Interviewer: The target is a glutathione S-transferase family protein from Alphaproteobacteria.

Target sequence: MQARHCRTRRTCVAPGQGFHDGKISHARTRRLLPRKIKPPAGSGNHPGPSGIRGRLLICTYGPRNQQLTQDKTMLFYDADNPTPNVMPVRMFIHERDGLALDTTIISLAELENRGRNYRETVNRRGEVPALRGQDGQVITEIIAICEYLDEKATGGRSLIGDTPEHRAHVRMWTRRVDLEIAQPVVAWWRGSSDAEDFYMGYRTLAPEAQRFHRLLAEQGMNMLDEEMEARHYICGDKMMLADILLFGTMFTMSMTGAWINNPNRKNLAAWSERMRVSGSARAALTSLAGAKDSLA

Starting minibinder: MDFELKIAFSFILFGFNKKARKLYKKAKKAKSFDEFMELFKELLEAIAKRNPDFAIKFGKEFDKEGFKDLEEAKKYLSEILKSL

Here is the predicted structure of the unmutated complex.
């Protein structure tokens, strides 16, 4: 167990902080799983090197009754700046009430993500973001991380949908904007000479495909602009994962190409401004560790 | 400076605009205010090529500071990234 910062609580923060709605929701009892950690007979006394058993064995009351009376704290591996890949997860964490997790910064400026230690202990692909879940398993991919976090959150409004129908709708839009807009924009950038220092030797670069990727992204944005004619957010009236993924990716990518923020896409431009001024987008501009321990 | 602008500026400089990064480094080493201002104008142009709205906002924030000498202007550029 390698807690880096403050650990737990629903919000786990010394200074007062507001939830997005400014209130604590009813806890979802299905998610407040008691740890039924029964000590295995063979390992109950000192299974391996964990002094946790000792603390558990003197077992005072409560959910800590296994060291593990509490699940391990999740650990988010953030970057040193709001890249297109970490920005969506930062925004999600700020927008989603009821999360408690630790954070750490992986220096992209010093290529720590490509170093042996990070690749061997966290993510063999040498990429951020990554999340070490409560079971110690590492989860990558923005969408997968955010869905896991939504299901681990206690209380608050789901950003991925509460019913099979709502989740299917949010998933459909999230995949649609990811595959048709966000991924093509990133692929366009990766083909630029500006991207070489980040990717040479780690990804195949395809400068000759830049025009194609831009055309795909522009088509996707044109279609989304029309589809948002009567909507404030991609899925309807509320910010959901689809909005967070697309805006979190596009905020920083728009600094690299003016074509990305075409004001003639009026609905998408209004949406982008709405997202830009949101509390979660503004909070995500700093690393979670650097912002303070407000998530704790 | 607006914190959002500081973040966008650092993102550009971490290699997402090589020309802007080179001009930033040259401006920090400028030896006269006239040289600094020429390099800063070129920096704004390099940024504007990618995102003209950001270049306009950054230029306006710089003008609000009203720097009167080279040392104030160089300090401004150097400190943009310290708050990150």
């Amino acid at each position: 167990m390698q807690a880096r910062h403050c650990r737990t609580r629903r919000t786990c923060v010394a200074p007062g902080q507001g939830f997005h709605d400014g209130k604590i929701s009813h806890a979802r009892t299905r998610r407040l799983l008691p740890r039924k950690i029964k000590p295995p007979a063979g390992s109950g006394n000192h299974p391996g090197p964990s002094g946790i058993r000792g603390r558990l064995l003197i077992c005072t009351y409560g959910p800590r009754n296994q060291q593990l009376t509490q699940d391990k704290t999740m650990l988010f591996y953030d970057a040193d700046n709001p890249t297109p890949n970490v920005m969506p997860v930062r925004m999600f964490i700020h927008e989603r009430d009821g999360l408690a997790l630790d954070t750490t910064i992986i220096s992209l400026a010093e290529l720590e993500n490509r170093g042996r230690n990070y690749r061997e202990t966290v993510n063999r692909r040498g990429e951020v973001p990554a999340l070490r879940g409560q079971d110690g398993q590492v989860i990558t991919e923005i969408i997968a991380i955010c869905e896991y976090l939504d299901e681990k959150a206690t209380g608050g409004r789901s950003l991925i949908g509460d019913t099979p129908e709502h989740r299917a709708h949010v998933r459909m839009w999230t995949r649609r904007v990811d595959l048709e807009i966000a991924q093509p924009v990133v692929a366009w950038w990766r083909g630029s000479s500006d991207a070489e220092d980040f990717y040479m030797g780690y990804r195949t670069l395809a400068p000759e495909a830049q025009r194609f990727h831009r055309l795909l992204a522009e088509q996707g944005m044109n279609m989304l602009d029309e589809e948002m004619e009567a909507r404030h957010y991609i899925c309807g009236d509320k910010m959901m994962l689809a909005d967070i993924l697309l805006f979190g990716t596009m905020f920083t990518m728009s600094m690299t190409g003016a074509w990305i923020n075409n004001p003639n896409r009026k609905n998408l431009a209004a949406w982008s401004e709405r997202m830009r001024v949101s509390g979660s987008a503004r909070a995500a501009l700093t690393s979670l560790a650097g912002a303070k321990d407000s998530l704790a | 400076m607006d914190f959002e602008l500081k973040i966008a500026f650092s993102f550009i400089l971490f290699g997402f605009n090589k020309k802007a990064r080179k001009l930033y480094k040259k401006a920090k080493k400028a030896k006269s205010f006239d040289e600094f201002m020429e390099l800063f104008k070129e920096l704004l142009e390099a940024i504007a090529k990618r995102n003209p709205d950001f270049a306009i906002k950054f230029g306006k924030e710089f003008d609000k500071e009203g720097f009167k000498d080279l040392e104030e202007a160089k300090k401004y550029l150097s400190e943009i990234l310290k708050s990150l």

Designer: Every structure and change in binding here is predicted, not measured.

Interviewer: The first trial is Glu4Lys, in the binder's first helix. The starting design has no reliable pose, so Glu4 has no known partners. Tell me whether this improves affinity.

Designer: No, predicted affinity drops. The variant has no reliable pose either, so contacts cannot explain it. Glu4 stays.

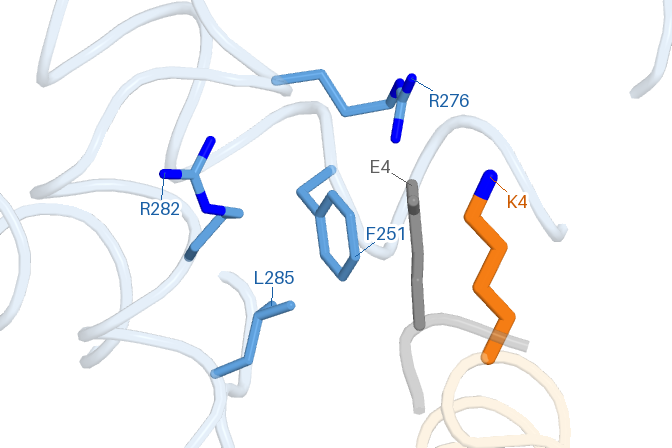
Glu4Lys with target Phe251, Arg276 and Leu285, showing the old side chain in gray, the new in orange and target residues in blue. Only one of the repeated predictions is pictured each time, with dashes for its possible hydrogen bonds; the text counts only contacts that most of the models share.

Interviewer: Categorise Lys18His, in the second helix, again with no contacts to go on: affinity-enhancing, reducing or neutral?

Designer: Affinity-reducing, by prediction. The binder still finds no settled position, leaving the cause unclear. Lys18 stays.

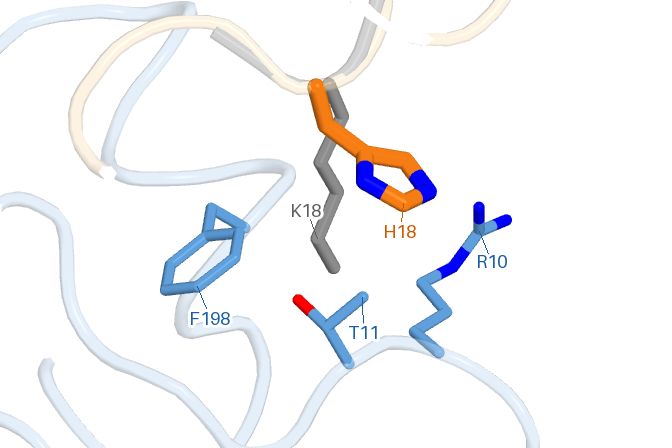
Lys18His with target Arg10, Thr11 and Phe198.

Interviewer: Ile7, in the first helix, also has no assignable partners. Does the binder bind better with Ile7Tyr?

Designer: Yes, better in the model, and a credible pose appears. Tyr7 lies against target Pro82, Phe251, Thr252, Met255 and Leu285. Its broad ring probably anchors the helix in this largely hydrophobic patch. This becomes the best design so far.

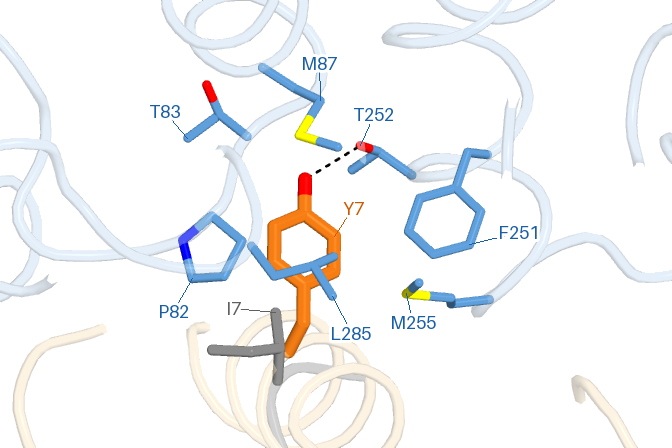
Ile7Tyr with target Pro82, Phe251, Thr252, Met255 and Leu285.

Interviewer: With that ring resting in the patch, is Tyr7Ala tolerated without loss of affinity?

Designer: No, predicted affinity is lost. Ala7 reaches only target Phe251 and Leu285. The binder shifts, and although its Arg50 gains contact with target Asp194, its Phe3, Phe11 and Ile12 each lose a partner. A methyl group seems too small to fill the space, so Tyr7 stays.

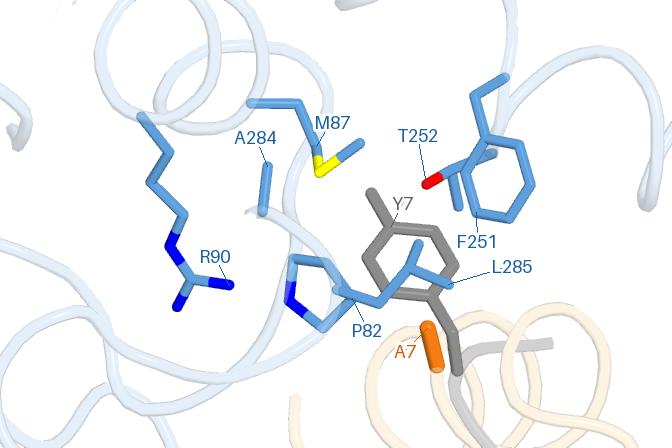
Tyr7Ala with target Pro82, Phe251, Thr252 and Leu285.

Interviewer: Next is Glu4Asp/Gly15Ser/Asn51Pro. Binder Glu4 forms a salt bridge with target Arg276 and touches Leu285. Gly15 grazes target Trp189 and Asp194, while Asn51, in a loop, hydrogen-bonds to the target's Ser254 backbone and touches Ala258. Does recognition improve?

Designer: No, predicted recognition worsens sharply, and the pose becomes unreliable. Aspartate has a shorter reach, serine adds a polar group, and proline cannot donate asparagine's hydrogen bond. Any of these could contribute, and none is kept.

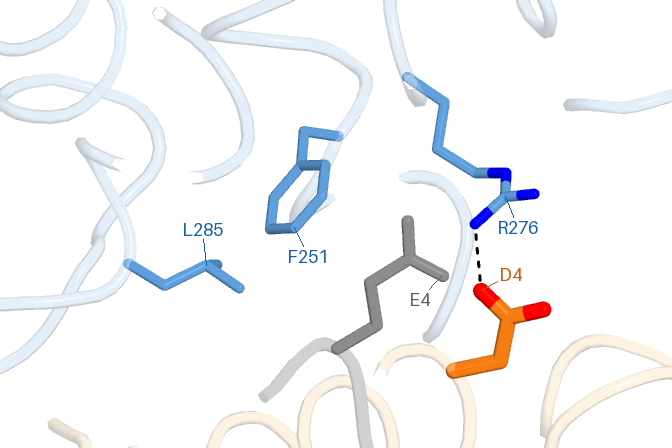
Glu4Asp with target Phe251, Arg276 and Leu285.

Interviewer: Binder Phe16 leans on target Trp189, and its backbone hydrogen-bonds to Thr256. True or false: Phe16Ala would boost affinity.

Designer: True, computed affinity goes up. Ala16 only brushes target Trp189, Asp194 and Thr256, and the binder moves, losing contacts from Phe3, Arg50 and Asn51. Those losses don't explain a gain, though the bulky ring may have hindered the helix's seating. Ala16 joins the best design so far.

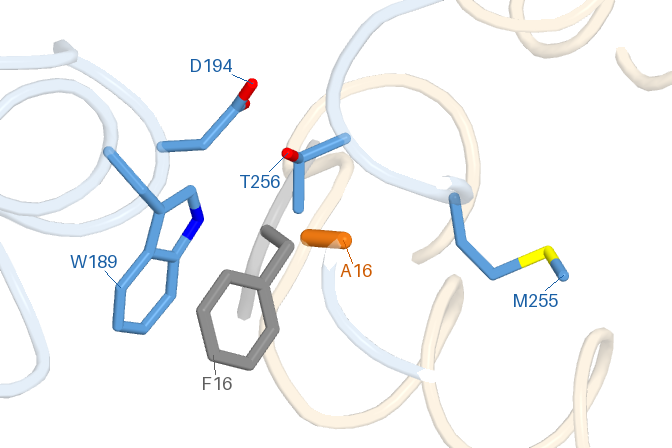
Phe16Ala with target Trp189, Asp194 and Thr256.

Interviewer: Binder Phe11 nestles among target Pro82, Pro84, Thr252, Met255 and Thr256. Tell me whether Phe11Glu improves affinity.

Designer: No, predicted affinity drops steeply, and no dependable pose remains. The edit probably costs twice, removing a well-packed ring and placing a charge where nothing offsets it. Phe11 stays.

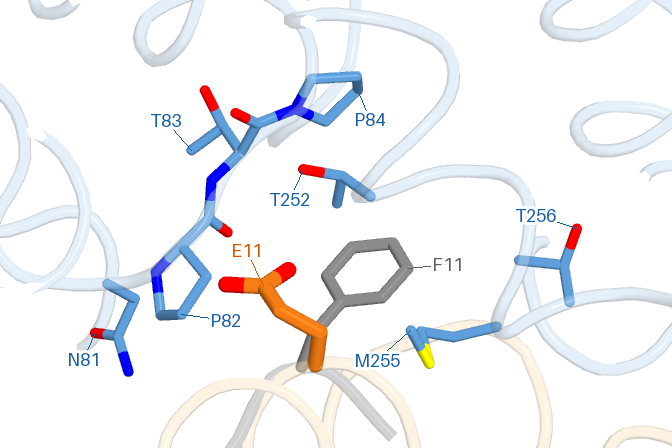
Phe11Glu with target Pro82, Pro84, Thr252, Met255 and Thr256.

Interviewer: Binder Gly15 makes only glancing contact with target Trp189, Asp194 and Phe198. How would you categorise Gly15Met?

Designer: Affinity-enhancing, in the prediction. Met15 packs against target Trp189 and Phe198, and its backbone hydrogen-bonds to Trp189. The pose adjusts, changing contacts at binder Phe3, Glu4 and Tyr7. A flexible, nonpolar side chain likely fills room beside those aromatic rings, and methionine also favors a helix more than glycine does. It is carried forward.

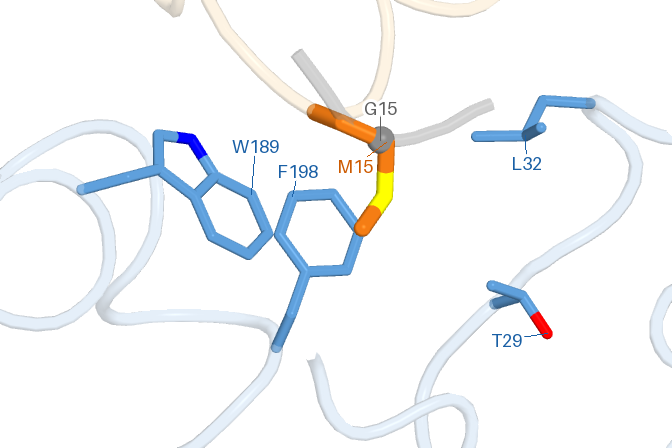
Gly15Met with target Trp189 and Phe198.

Interviewer: Binder Ala8 rests on target Met255. Is binding better with Ala8Gly?

Designer: No, it is predicted to be much worse. Gly8 hardly reaches target Met255, and as the binder shifts, its Phe54 loses that residue too and its Tyr7 leaves target Asn81. Losing the methyl may loosen both packing and helix, at least in this sequence. Ala8 stays for now.

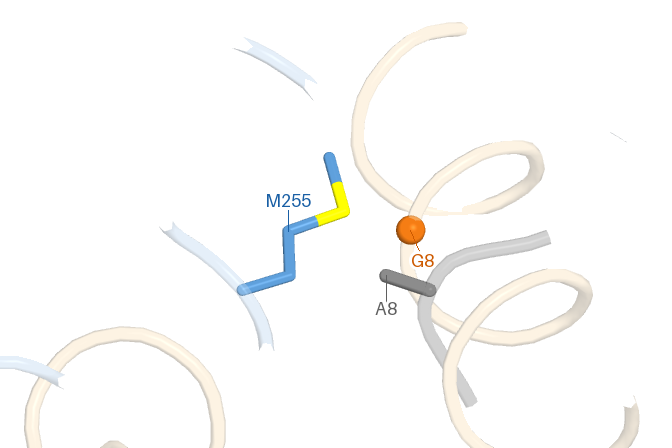
Ala8Gly with target Met255.

Interviewer: Now Lys18His/Arg50Ile/Asn51Leu. Binder Lys18 forms a salt bridge with target Glu196 and hydrogen bonds with Ser193 and Asp194. Arg50 pairs with target Asp194 and bonds backbone to backbone with Ala258. Asn51 hydrogen-bonds to the target's Met255 backbone. Is the combination tolerated?

Designer: No, much of the predicted affinity is lost, along with any trustworthy pose. Removing positive charges and hydrogen-bonding groups probably suits this acidic, polar edge poorly, but no single edit can be blamed. All are discarded.

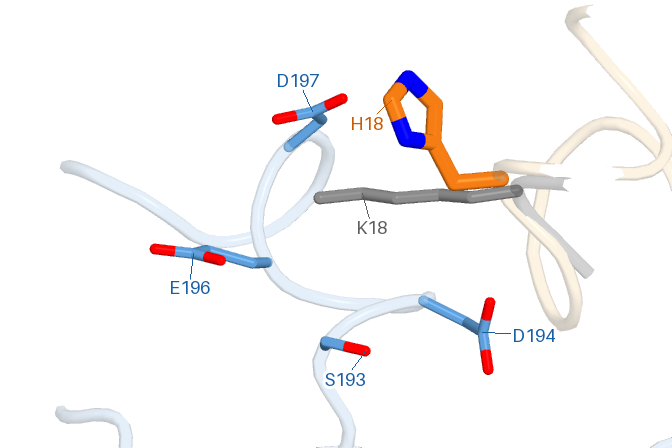
Lys18His with target Ser193, Asp194, Glu196 and Asp197.

Interviewer: Binder Ile12 just skims target Met255. Does Ile12Leu confer improved recognition?

Designer: No, modelled recognition worsens greatly. Leu12 does sit more fully against target Met255, but the binder moves. Its Met15 loses the hydrogen bond to target Trp189, and its Phe3 and Tyr7 trade target Pro82 and Asn81 for Thr286 and Leu285. Leucine's different branching may nudge the helix out of place. Ile12 stays.

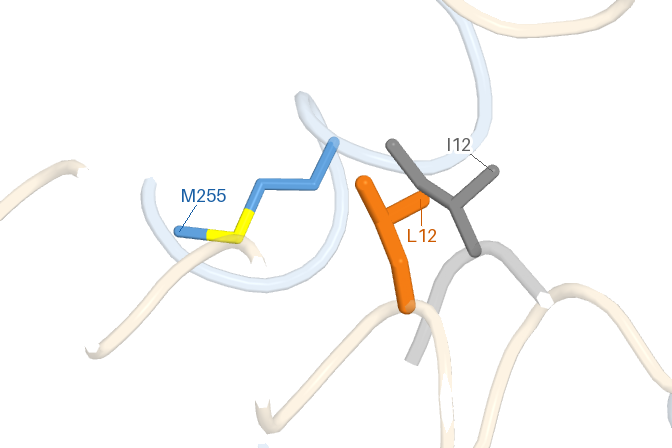
Ile12Leu with target Met255.

Interviewer: Consider Phe3Glu/Ala8Gly/Arg50Lys. Binder Phe3 contacts target Pro82 and Leu285, Ala8 contacts Met255, and Arg50 has its salt bridge to Asp194 and backbone bond to Ala258. True or false: this would boost affinity.

Designer: True, predicted affinity goes up, and this becomes the best design so far. Glu3 and Gly8 make only faint contact, while Lys50 keeps arginine's interactions and adds packing against target Thr256. In the shifted pose, binder Glu4 regains target Arg276, and Tyr7 regains Met87 and Leu285 while leaving Asn81 and Met255. Met15 loses its hydrogen bond.

Interviewer: How does that square with Ala8Gly alone?

Designer: Its effect evidently depends on context. The accompanying edits may permit a seating that no longer needs the methyl, but neither can be credited individually.

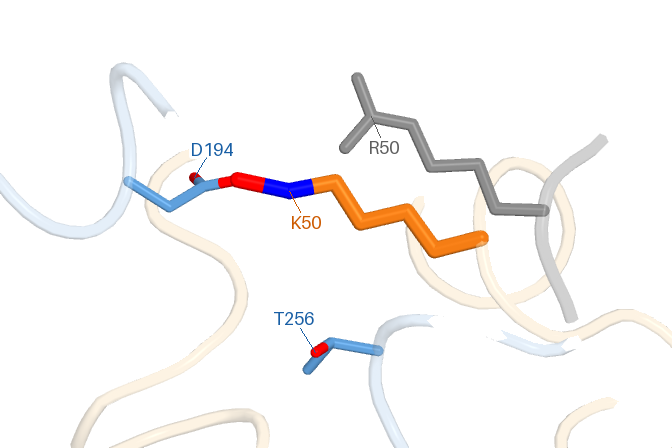
Arg50Lys with target Asp194 and Thr256.

Interviewer: Binder Lys41, in the third helix, has no lasting contact with the target. Tell me whether Lys41Glu improves affinity.

Designer: No, predicted affinity is steady. Glu41 forms a salt bridge with the target's Arg4, while the pose shifts and binder Leu84 loses target Thr286. An exposed charge pair near a chain end may be worth little. Lys41 stays.

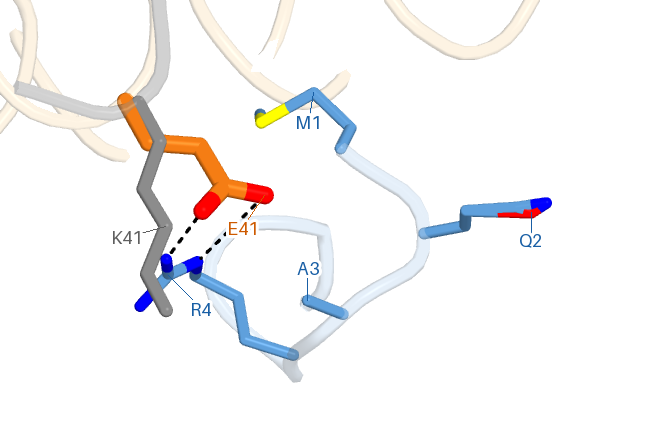
Lys41Glu with target Met1, Gln2, Ala3 and Arg4.

Interviewer: Binder Lys50 engages target Asp194, Thr256 and the Ala258 backbone. Which category fits Lys50Asn?

Designer: Affinity-neutral, as computed. Asn50 gives up the salt bridge but hydrogen-bonds to target Thr256, keeping the packing there and the backbone bond. Binder Asn51 gains target Ala258, and Leu84 loses Thr286. One polar interaction seems to replace another, so the charge looks dispensable. Lys50 stays.

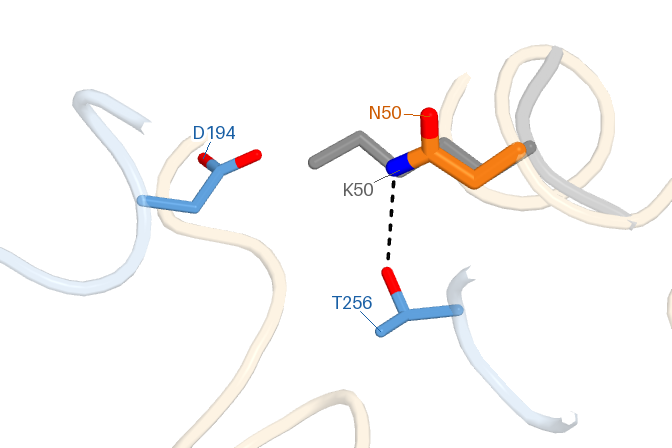
Lys50Asn with target Asp194 and Thr256.

Interviewer: Binder Lys82, in the last helix, has no consistent target partner. Does Lys82His give better binding?

Designer: No, about the same by prediction. His82 finds no regular partner either, which is probably why it matters so little. Lys82 stays.

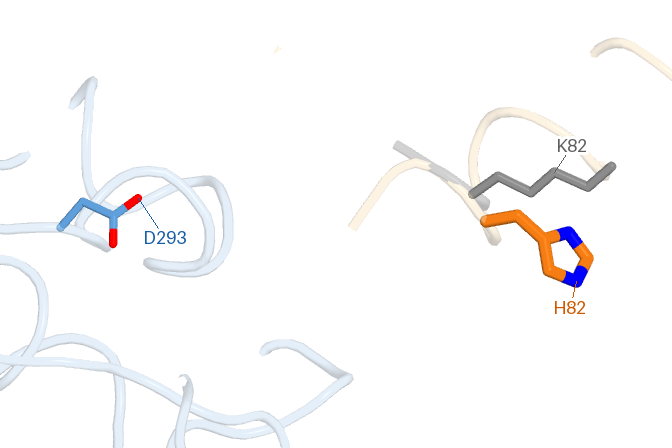
Lys82His with target Asp293.

Interviewer: Take Leu13Tyr/Ala16Arg/Leu84Met. Binder Leu13 has no stable target contact, Ala16 sits against target Thr256, and the terminal Leu84 touches target Pro82 and Thr286. Is this tolerated without loss of affinity?

Designer: No, predicted affinity falls. Tyr13 finds no steady partner, Arg16 merely brushes target Asp194, and Met84 lies on target Asp80, Asn81 and Pro82. Binder Phe11 loses target Pro84, and Phe14 loses Leu108 and Phe198. Bulk at position 16 may disturb that aromatic packing, consistent with Phe16Ala, but this trial doesn't isolate it. None is kept.

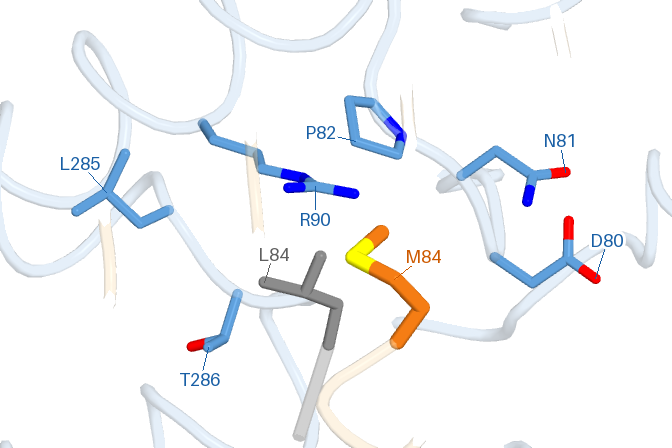
Leu84Met with target Asp80, Asn81, Pro82 and Thr286.

Interviewer: Binder Glu4 touches target Phe251 and forms a salt bridge with Arg276. Does Glu4Arg improve recognition?

Designer: No, predicted recognition worsens. The binder's Arg4 packs against target Phe251, Arg276 and Leu285, but brings a positive charge close to Arg276. Binder Ala16 and Leu84 also lose contacts. Repulsion replacing attraction is the likely cause. Glu4Lys points the same way, although it had no reliable pose. Glu4 stays.

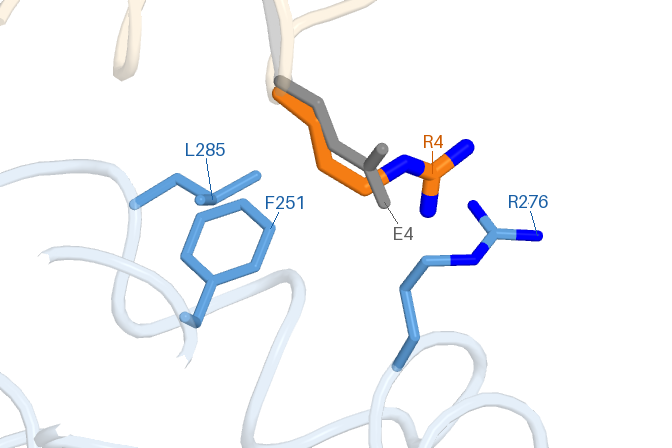
Glu4Arg with target Phe251, Arg276 and Leu285.

Interviewer: Which design is best overall?

Designer: The one carrying Phe3Glu/Ile7Tyr/Ala8Gly/Gly15Met/Phe16Ala/Arg50Lys. It is predicted to bind far better than the start, with a confidently modelled interface.

Final sequence: MDEELKYGFSFILFMANKKARKLYKKAKKAKSFDEFMELFKELLEAIAKKNPDFAIKFGKEFDKEGFKDLEEAKKYLSEILKSL

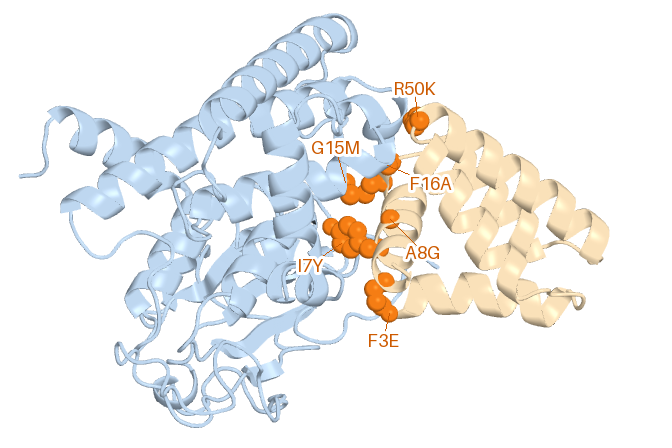
The final complex, with the target pale blue, the binder pale orange and side chains that differ from the start as orange spheres.

Interviewer: What does this target want from a binder?

Designer: The predictions favor a first helix with a nonpolar face and aromatic anchors. Binder Tyr7 fills the patch formed by target Pro82, Met87, Phe251 and Leu285 and hydrogen-bonds to Thr252. Phe11 sits beside it, among target Pro82, Pro84, Met255 and Thr256. Binder Met15 covers target Trp189 and Phe198, and Phe14, never edited, reaches Leu108 and Phe198. Near target Met255 and Thr256, shape matters: isoleucine is preferred over leucine at binder position 12, and a small side chain at 16.

Around that core, the predictions favor complementary polar groups. Binder Glu4 faces target Arg276, while Lys18 and Arg21 meet target Glu196 and Asp197. Position 50 accepts lysine or asparagine, and Asn51 bonds to the target's backbone.

They disfavor shrinking Tyr7, putting an acid at 11, placing a positive charge at 4, and stripping the polar groups from 18, 50 and 51 together. Glycine at 8 is favored only alongside its companion edits, and the peripheral changes at 41 and 82 bring no predicted gain.